# Lab notebook: a 78-residue minibinder against a SnoaL-like domain-containing protein

The target was a SnoaL-like domain-containing protein from Flavobacteriales; the sequence shown may be one domain of it.

Target sequence: MNLPVIILELLKAQADFDSKAYSECFSDTALVYDENEIHKGPDEIMKWNEKTNKMYQTQLEVLEFATSNTTNILTTKGTGTFEGSPIVLKYHFELKDGKINSLKITA

Starting binder sequence: SRSEEDEAEIRELERKLARVEAKLEVVEKAAAMKKAGEDEDSIEAFLSENGAAGYNRSMLRKMRRNLNLMIDELRARQ

Co-folded model of the target and the binder:
């Protein structure tokens, strides 16, 4: 299974709970869509990731990676301290110039 | 009909779901308070007093969805 380098960097940052490194994977204009919430740019993304890391301590196991045209979909098993763990999470990436330009997380 | 083990699992999942729904209700009330123009300190105090400070609304919604699916799947068994 071959993952784009930037997605590998994101997974490493998440495994380390390193929200600074996590945010650095995103472009300056990147958007994260998580349910009905939008996080705009690296600073908001860093703060969002830091809060969720503290609350849930989510570890991700890669299950599948699929690409079609402009969309990259990473399917993961997320394990953490939240009720109903584990949960399957799908990460829908749009990549630009070696950075993540858009991420949508769905369950 | 479902097994005794399935019924026990349904009850445990329902308890987890109730906890998630209770926290979602608090987070939703906090959002309504903000929309009504209440100040941020009052909203944060409300969240803290109700055990929901720092909770991620989006993750709670995912938990709710996943727990409901698990319950539905068990209830569909013969």
């Amino acid at each position: 299974m071959n993952l784009p380098v930037i997605i590998l960097e994101l997974l490493k940052a998440q495994a380390d709970f390193d929200s600074k490194a996590y945010s650095e994977c995103f472009s300056d204009t990147a958007l994260v869509y998580d349910e009905n919430e939008i996080h705009k740019g690296p600073d908001e993304i860093m703060k969002w990731n830091e809060k969720t890391n503290k609350m849930y301590q989510t570890q991700l196991e890669v299950l599948e990676f699929a690409t079609s045209n402009t969309t990259n979909i990473l399917t993961t098993k997320g394990t953490g301290t939240f009720e109903g763990s584990p949960i399957v999470l799908k990460y829908h990436f749009e990549l630009k110039d070696g950075k993540i330009n858009s991420l949508k997380i769905t369950a | 009909s479902r097994s005794e083990e399935d019924e026990a699992e349904i009850r445990e999942l329902e308890r987890k779901l109730a906890r998630v729904e209770a926290k979602l209700e608090v987070v939703e009330k906090a959002a309504a308070m903000k929309k009504a123009g209440e100040d941020e300190d009052s909203i944060e105090a409300f969240l803290s007093e109700n055990g929901a400070a720092g909770y991620n609304r989006s993750m709670l919604r995912k938990m709710r969805r996943n727990l409901n699916l698990m319950i539905d799947e068990l209830r569909a068994r013969q």

All structures and outcomes in this notebook were computed, not measured by experiment.

## Round 1: p.Val20Lys

The first edit replaced Val20, in the binder's first helix, with lysine. This exchanged a small hydrophobic side chain for a long, positively charged one. The starting design had no binding pose the model was sure of, so no contacts could be assigned to Val20.

With p.Val20Lys applied, binding to the target was presumably reduced, and the baseline stayed as it was. Lys20 had no reliable pose either, so the contacts could not explain the drop.

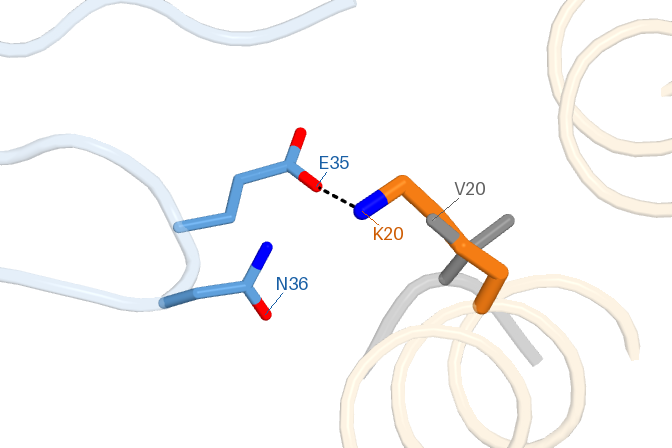
Close-up of p.Val20Lys, with the old binder laid onto the new pose: old side chain gray, new one orange, and target residues Glu35 and Asn36 blue. Each close-up shows one of several predicted models, with close polar atoms joined by dashes; a bond that most other predictions lack is treated as absent in the text.

## Round 2: p.Lys62Ile

Lys62 sits in the binder's third helix. The edit to isoleucine removed its positive charge and left a branched hydrophobic side chain. In the baseline, still the starting design, its contacts were as uncertain as those of Val20.

The p.Lys62Ile variant looked like a worse binder than the running best, by prediction, and was not carried forward. Ile62 gained no dependable pose. Losing the charge may have mattered on a target surface with several acidic residues, but no modelled contact confirmed it.

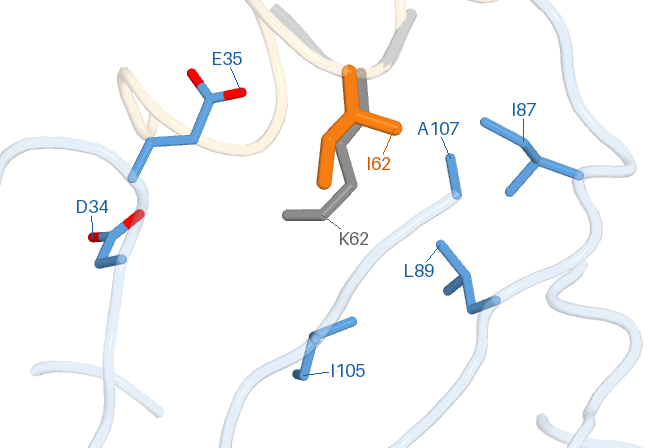
Close-up of p.Lys62Ile with target residues Asp34, Glu35, Ile87, Leu89, Ile105 and Ala107.

## Round 3: p.Arg65His

Arg65, also in the third helix, was changed to histidine, which is shorter and less reliably charged. The old residue again had no trustworthy contacts to compare.

The computed result was a variant that matched the running best in binding the target, so the starting design remained the baseline. His65 made only a glancing contact with the target's Ala107. So slight a touch is in keeping with a neutral result, though without a firm starting pose the comparison taught little.

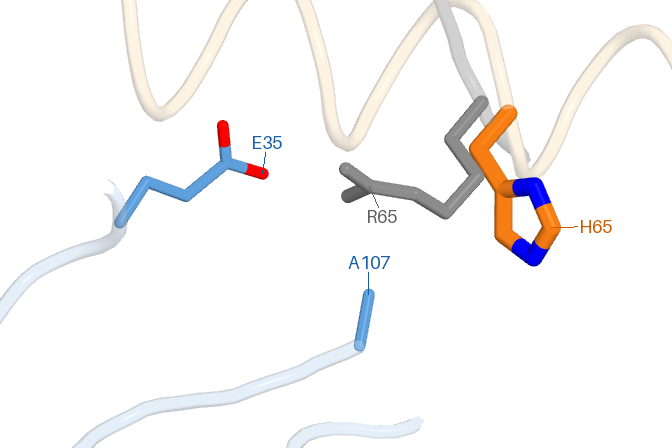
Close-up of p.Arg65His with target residues Glu35 and Ala107.

## Round 4: p.Asn56Gln

Asn56 lies in the loop leading into the binder's third helix. Glutamine keeps the same amide group but carries it on a longer side chain. Asn56 had no confidently placed contacts in the baseline.

Binding to the target after p.Asn56Gln: much improved, by prediction, and the variant became the new baseline. Gln56 was modelled packing against the target's helix residue Thr52 and hydrogen bonding to it, while its own backbone hydrogen bonded to the target's Tyr56. The extra length probably let the amide reach a polar partner that asparagine did not.

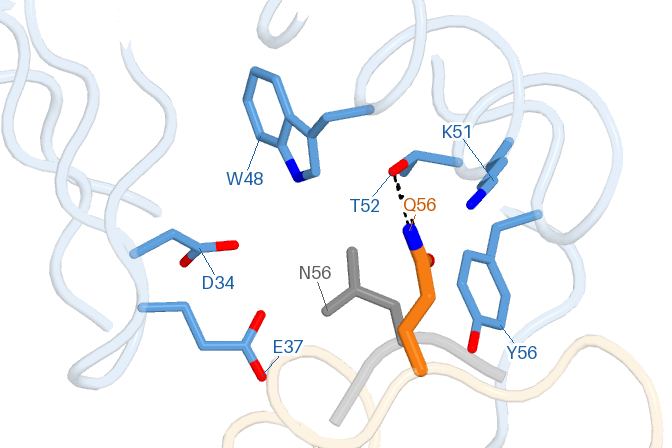
Close-up of p.Asn56Gln with target residues Asp34, Glu37, Trp48, Lys51, Thr52 and Tyr56.

## Round 5: p.Met70Lys

Met70, near the end of the third helix, touched the target's Gly84 only lightly. The edit put a long, charged lysine in place of this flexible hydrophobic residue.

With p.Met70Lys made, binding to the target was likely to be better, and the edit was carried forward. The Lys70 side chain was modelled hydrogen bonding to the backbone of the target's Gly84 and Pro86, in a loop. A plausible reason is that lysine could satisfy exposed polar backbone groups there, which methionine cannot do.

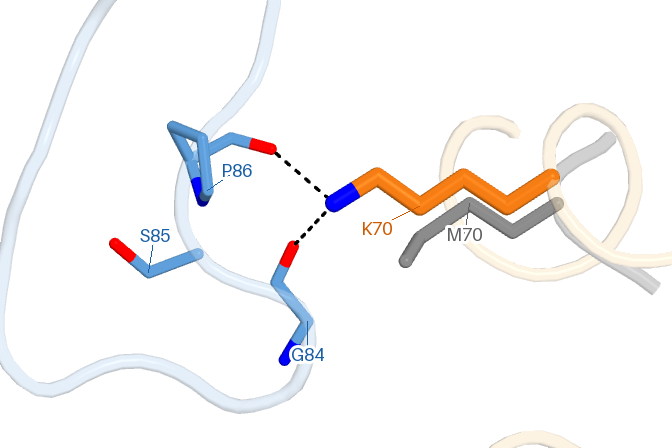
Close-up of p.Met70Lys with target residues Gly84, Ser85 and Pro86.

## Round 6: p.Gln56Lys

This round returned to loop position 56. In the new baseline, Gln56 packed on the target's Lys51 and Thr52 and hydrogen bonded to Thr52. The edit swapped its neutral amide for a positive charge.

With p.Gln56Lys applied, binding was presumably reduced, and by a large margin; glutamine was kept. The model no longer offered a pose it could stand behind. Placing a second positive charge near the target's Lys51 may have been unfavorable, and the amide was lost as well.

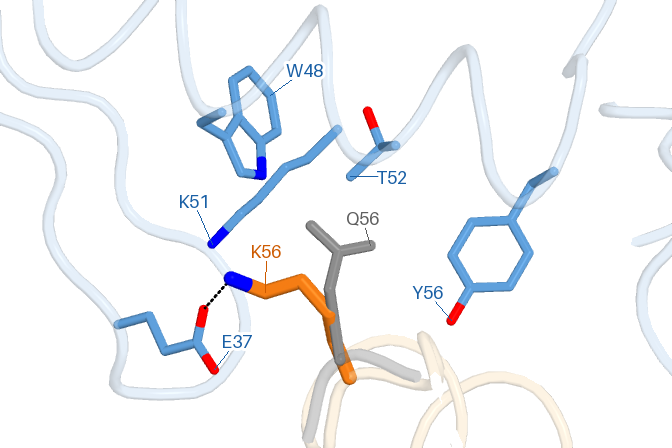
Close-up of p.Gln56Lys with target residues Glu37, Trp48, Lys51, Thr52 and Tyr56.

## Round 7: p.Lys62Arg

Lys62 now had a defined role: a salt bridge with the target's Asp34, plus packing on Glu35, Leu89 and Ala107. Arginine keeps the positive charge but is bulkier.

The p.Lys62Arg variant looked like a far worse binder than the running best in the computed comparison, so Lys62 stayed. Yet Arg62 kept the salt bridge and all the old packing and added Ile87, while the binder's Met63 gained packing on the target's Glu83. These contacts do not explain the loss.

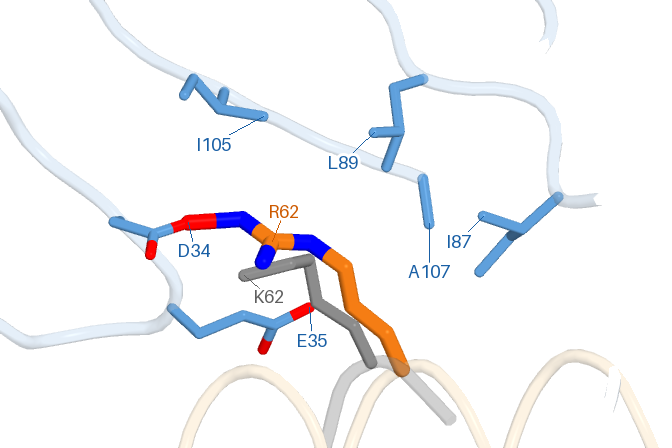
Close-up of p.Lys62Arg with target residues Asp34, Glu35, Ile87, Leu89, Ile105 and Ala107.

## Round 8: p.Lys16Arg

Lys16, in the first helix, packed against the target's Glu83, an acidic loop residue. This edit also kept the positive charge while changing the size and shape of the group carrying it.

The variant with p.Lys16Arg was predicted to underperform the running best by a wide margin, and it was set aside. Arg16 made only faint contact with Glu83 and Ser85. The bulkier end group perhaps fitted less well beside Glu83, so matching charge alone did not preserve the packing.

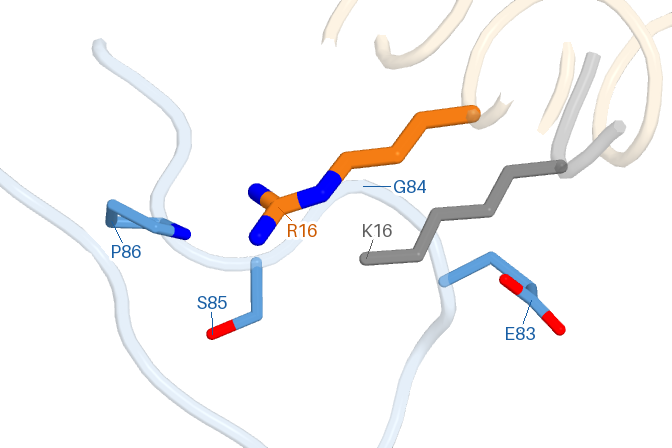
Close-up of p.Lys16Arg with target residues Glu83, Gly84, Ser85 and Pro86.

## Round 9: p.Lys70Leu

Lys70, introduced in round 5, hydrogen bonded through its side chain to the backbone of the target's Gly84 and Pro86. Leucine would test a hydrophobic side chain at the same place.

Binding to the target after p.Lys70Leu: reduced, by prediction, and Lys70 was retained. Leu70 only grazed Gly84, much as the original methionine had. Leucine has no polar group with which to replace the lost hydrogen bonds, a likely reason for the decline.

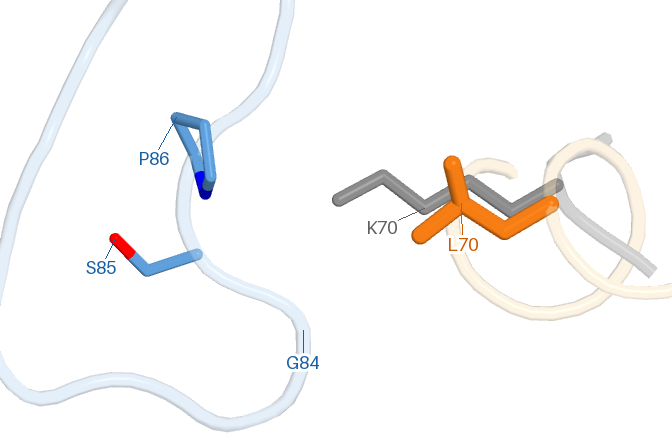
Close-up of p.Lys70Leu with target residues Gly84, Ser85 and Pro86.

## Round 10: p.Leu67Lys

Leu67, one helical turn before Lys70, packed on the target's Gly84. The edit replaced this compact hydrophobic residue with a longer, charged one.

With p.Leu67Lys made, binding was likely to be much poorer, and the baseline did not change. Lys67 made slight contact with Glu83 and Gly84. Nearby, the binder's Val20 lost its packing on Glu83, and Asn66 lost its hydrogen bonds to the backbone of Gly84 and Pro86; Arg19 gained packing on Glu83. A charged side chain probably suited this packed spot poorly, even with an acidic residue close by.

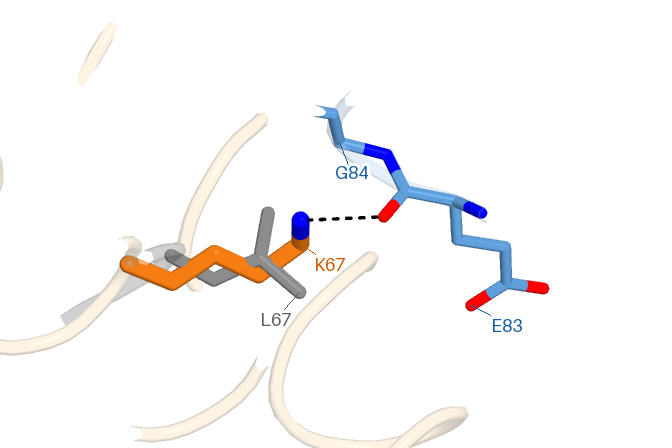
Close-up of p.Leu67Lys with target residues Glu83 and Gly84.

## Round 11: p.Tyr55Glu

Tyr55, in the binder's loop beside Gln56, packed on the target's helix residue Met55. Glutamate gives up the aromatic ring for a shorter, negatively charged side chain.

With p.Tyr55Glu applied, binding to the target was presumably enhanced, and this variant became the baseline. Glu55 still packed on the target's Met55 and added a hydrogen bond to the target's Tyr56. The binder's Gln56 also gained packing on that tyrosine. The added polar contact may account for the gain.

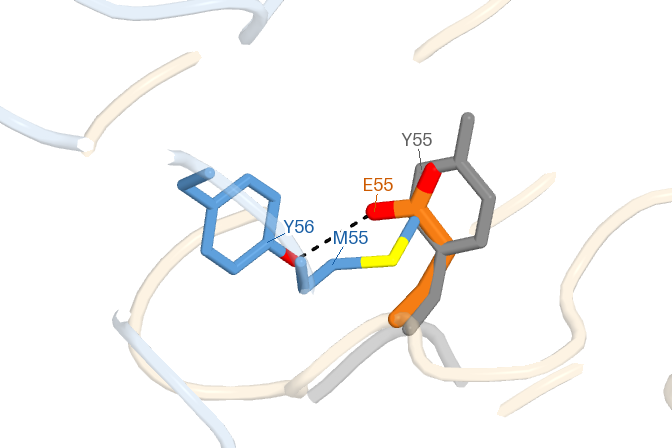
Close-up of p.Tyr55Glu with target residues Met55 and Tyr56.

## Round 12: p.Leu67Ile

Leu67 was still packed on the target's Gly84. Isoleucine has the same hydrophobic character and nearly the same size, but branches closer to the backbone.

The p.Leu67Ile variant looked like neither a better nor a worse binder than the running best, as modelled, and leucine was kept. Ile67 packed on Gly84 and also on Glu83. The similar chemistry of the two residues fits the neutral prediction.

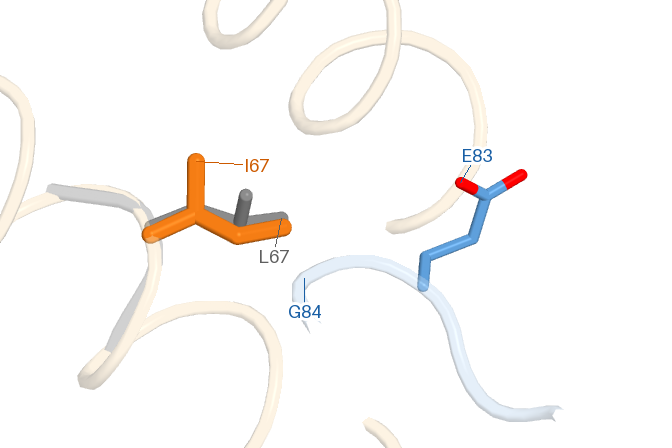
Close-up of p.Leu67Ile with target residues Glu83 and Gly84.

## Round 13: p.Lys62Arg

The edit from round 7 was tried again, now with Glu55 in the binder. Lys62 still formed a salt bridge with the target's Asp34 and packed on Glu35, Leu89 and Ala107.

This variant, too, was predicted to underperform the running best, and lysine stayed. Arg62 formed salt bridges with both Asp34 and Glu35 and packed on Ile87, but no longer on Ala107. Elsewhere, the binder's Arg61 lost its salt bridge with Glu35, and Asn66 lost its hydrogen bond to the Pro86 backbone. The bulkier arginine may have disturbed its neighbors, offsetting its own extra contact.

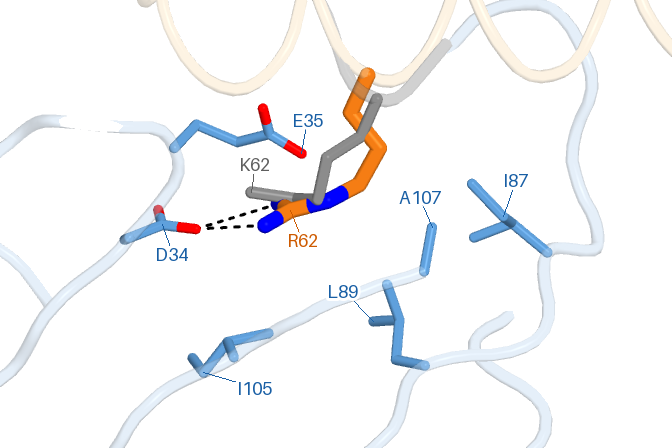
Close-up of p.Lys62Arg with target residues Asp34, Glu35, Ile87, Leu89, Ile105 and Ala107.

## Round 14: p.Glu55Leu

Glu55 packed on the target's Met55 and hydrogen bonded to its Tyr56. Leucine offered a hydrophobic partner for the methionine but no polar group.

Binding to the target after p.Glu55Leu: reduced, by prediction, so Glu55 remained. Leu55 kept the packing on Met55 but not the hydrogen bond. The binder's Arg65 gained packing on Ala107, without an overall benefit. Losing the polar contact is the likeliest reading.

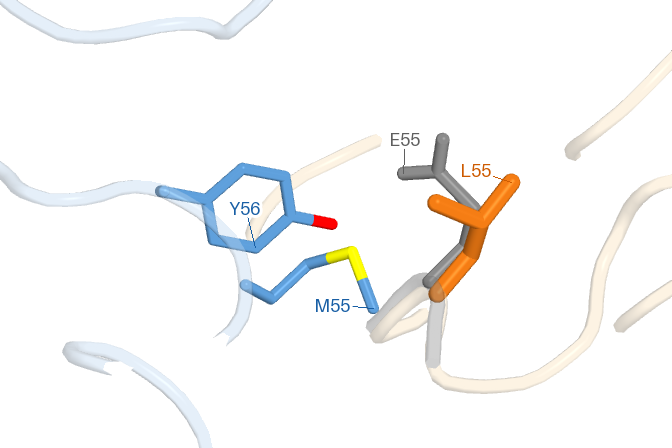
Close-up of p.Glu55Leu with target residues Met55 and Tyr56.

## Round 15: p.Arg57His

Arg57, at the start of the third helix, made only marginal contact with the target's Glu37. Histidine is smaller and carries less dependable positive charge.

With p.Arg57His made, binding was likely to be comparable, and the baseline was kept. His57 lightly touched Asn36 and Glu37, while the binder's Ser58 gained packing on Glu37. With so little contact before or after, a neutral prediction is unsurprising.

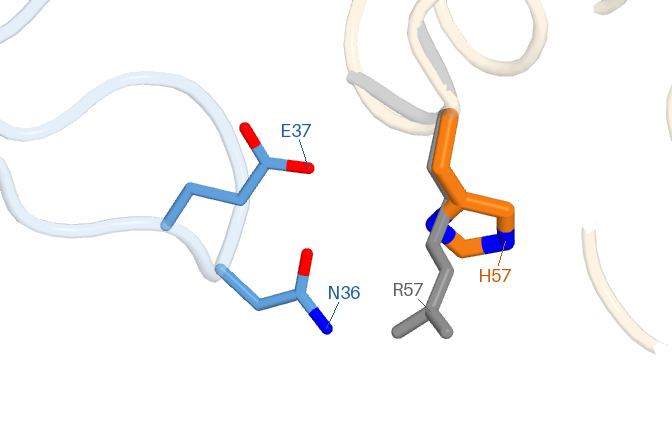
Close-up of p.Arg57His with target residues Asn36 and Glu37.

## Round 16: p.Ser58Asp

Ser58, next along the third helix, hydrogen bonded to the target's Asp34 and packed on Asp34 and Glu35. Aspartate is only slightly larger but negatively charged.

With p.Ser58Asp applied, binding was presumably reduced, and serine was retained. Asp58 gained a hydrogen bond to the Asn36 backbone and packing on Glu37, and the binder's Lys62 gained packing on Ile105. However, the new negative charge sat close to Asp34 and Glu37, and repulsion probably outweighed those gains.

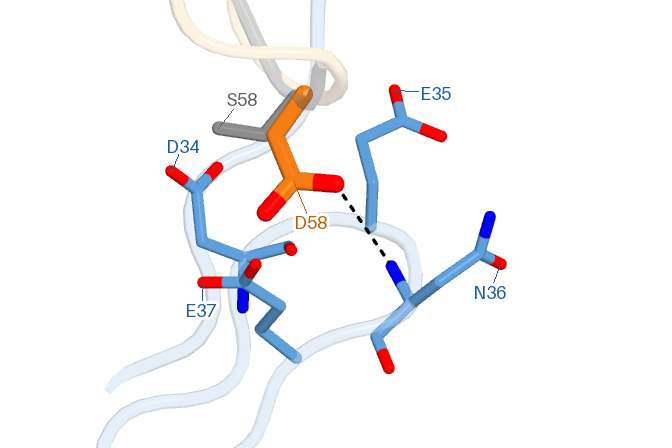
Close-up of p.Ser58Asp with target residues Asp34, Glu35, Asn36 and Glu37.

## The final design

The best design carried p.Asn56Gln, p.Met70Lys and p.Tyr55Glu, and was predicted to bind far better than the start.

Final binder sequence: SRSEEDEAEIRELERKLARVEAKLEVVEKAAAMKKAGEDEDSIEAFLSENGAAGEQRSMLRKMRRNLNLKIDELRARQ

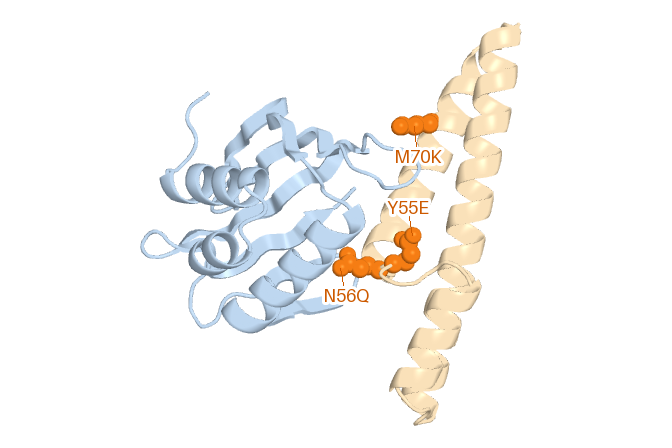
The whole final complex, with the target pale blue, the binder pale orange, and side chains that differ from the start shown as orange spheres.

## What this target wants from a binder

The predictions favored polar side chains in the binder's loop, facing the target helix that holds Thr52, Met55 and Tyr56. At position 56, glutamine was preferred to both asparagine and lysine. At position 55, glutamate was preferred to tyrosine and leucine, which packed on Met55 but made no hydrogen bond to Tyr56.

Along the third helix, the target's acidic patch at Asp34, Glu35 and Glu37 favored a positive or neutral partner. Lysine was the best choice tried at position 62, although the contacts only partly explain why arginine fell short. Serine suited position 58; aspartate there is best avoided. Arg61 and Arg65 were each modelled in a salt bridge with Glu35, but neither role was tested directly in the final design.

Near Gly84 and Pro86, position 67 favored a compact hydrophobic residue, with leucine and isoleucine about equal and lysine much worse. Position 70 favored lysine, which could hydrogen bond to the loop's backbone, over methionine or leucine. In the first helix, Lys16 was preferred to arginine beside Glu83. Val20 also packed there, but its replacement was tried only before a reliable pose existed, so that lesson is weaker.

Overall, the predictions favor matching each spot's charge, polarity and size together: a correct charge on the wrong side chain was often not enough.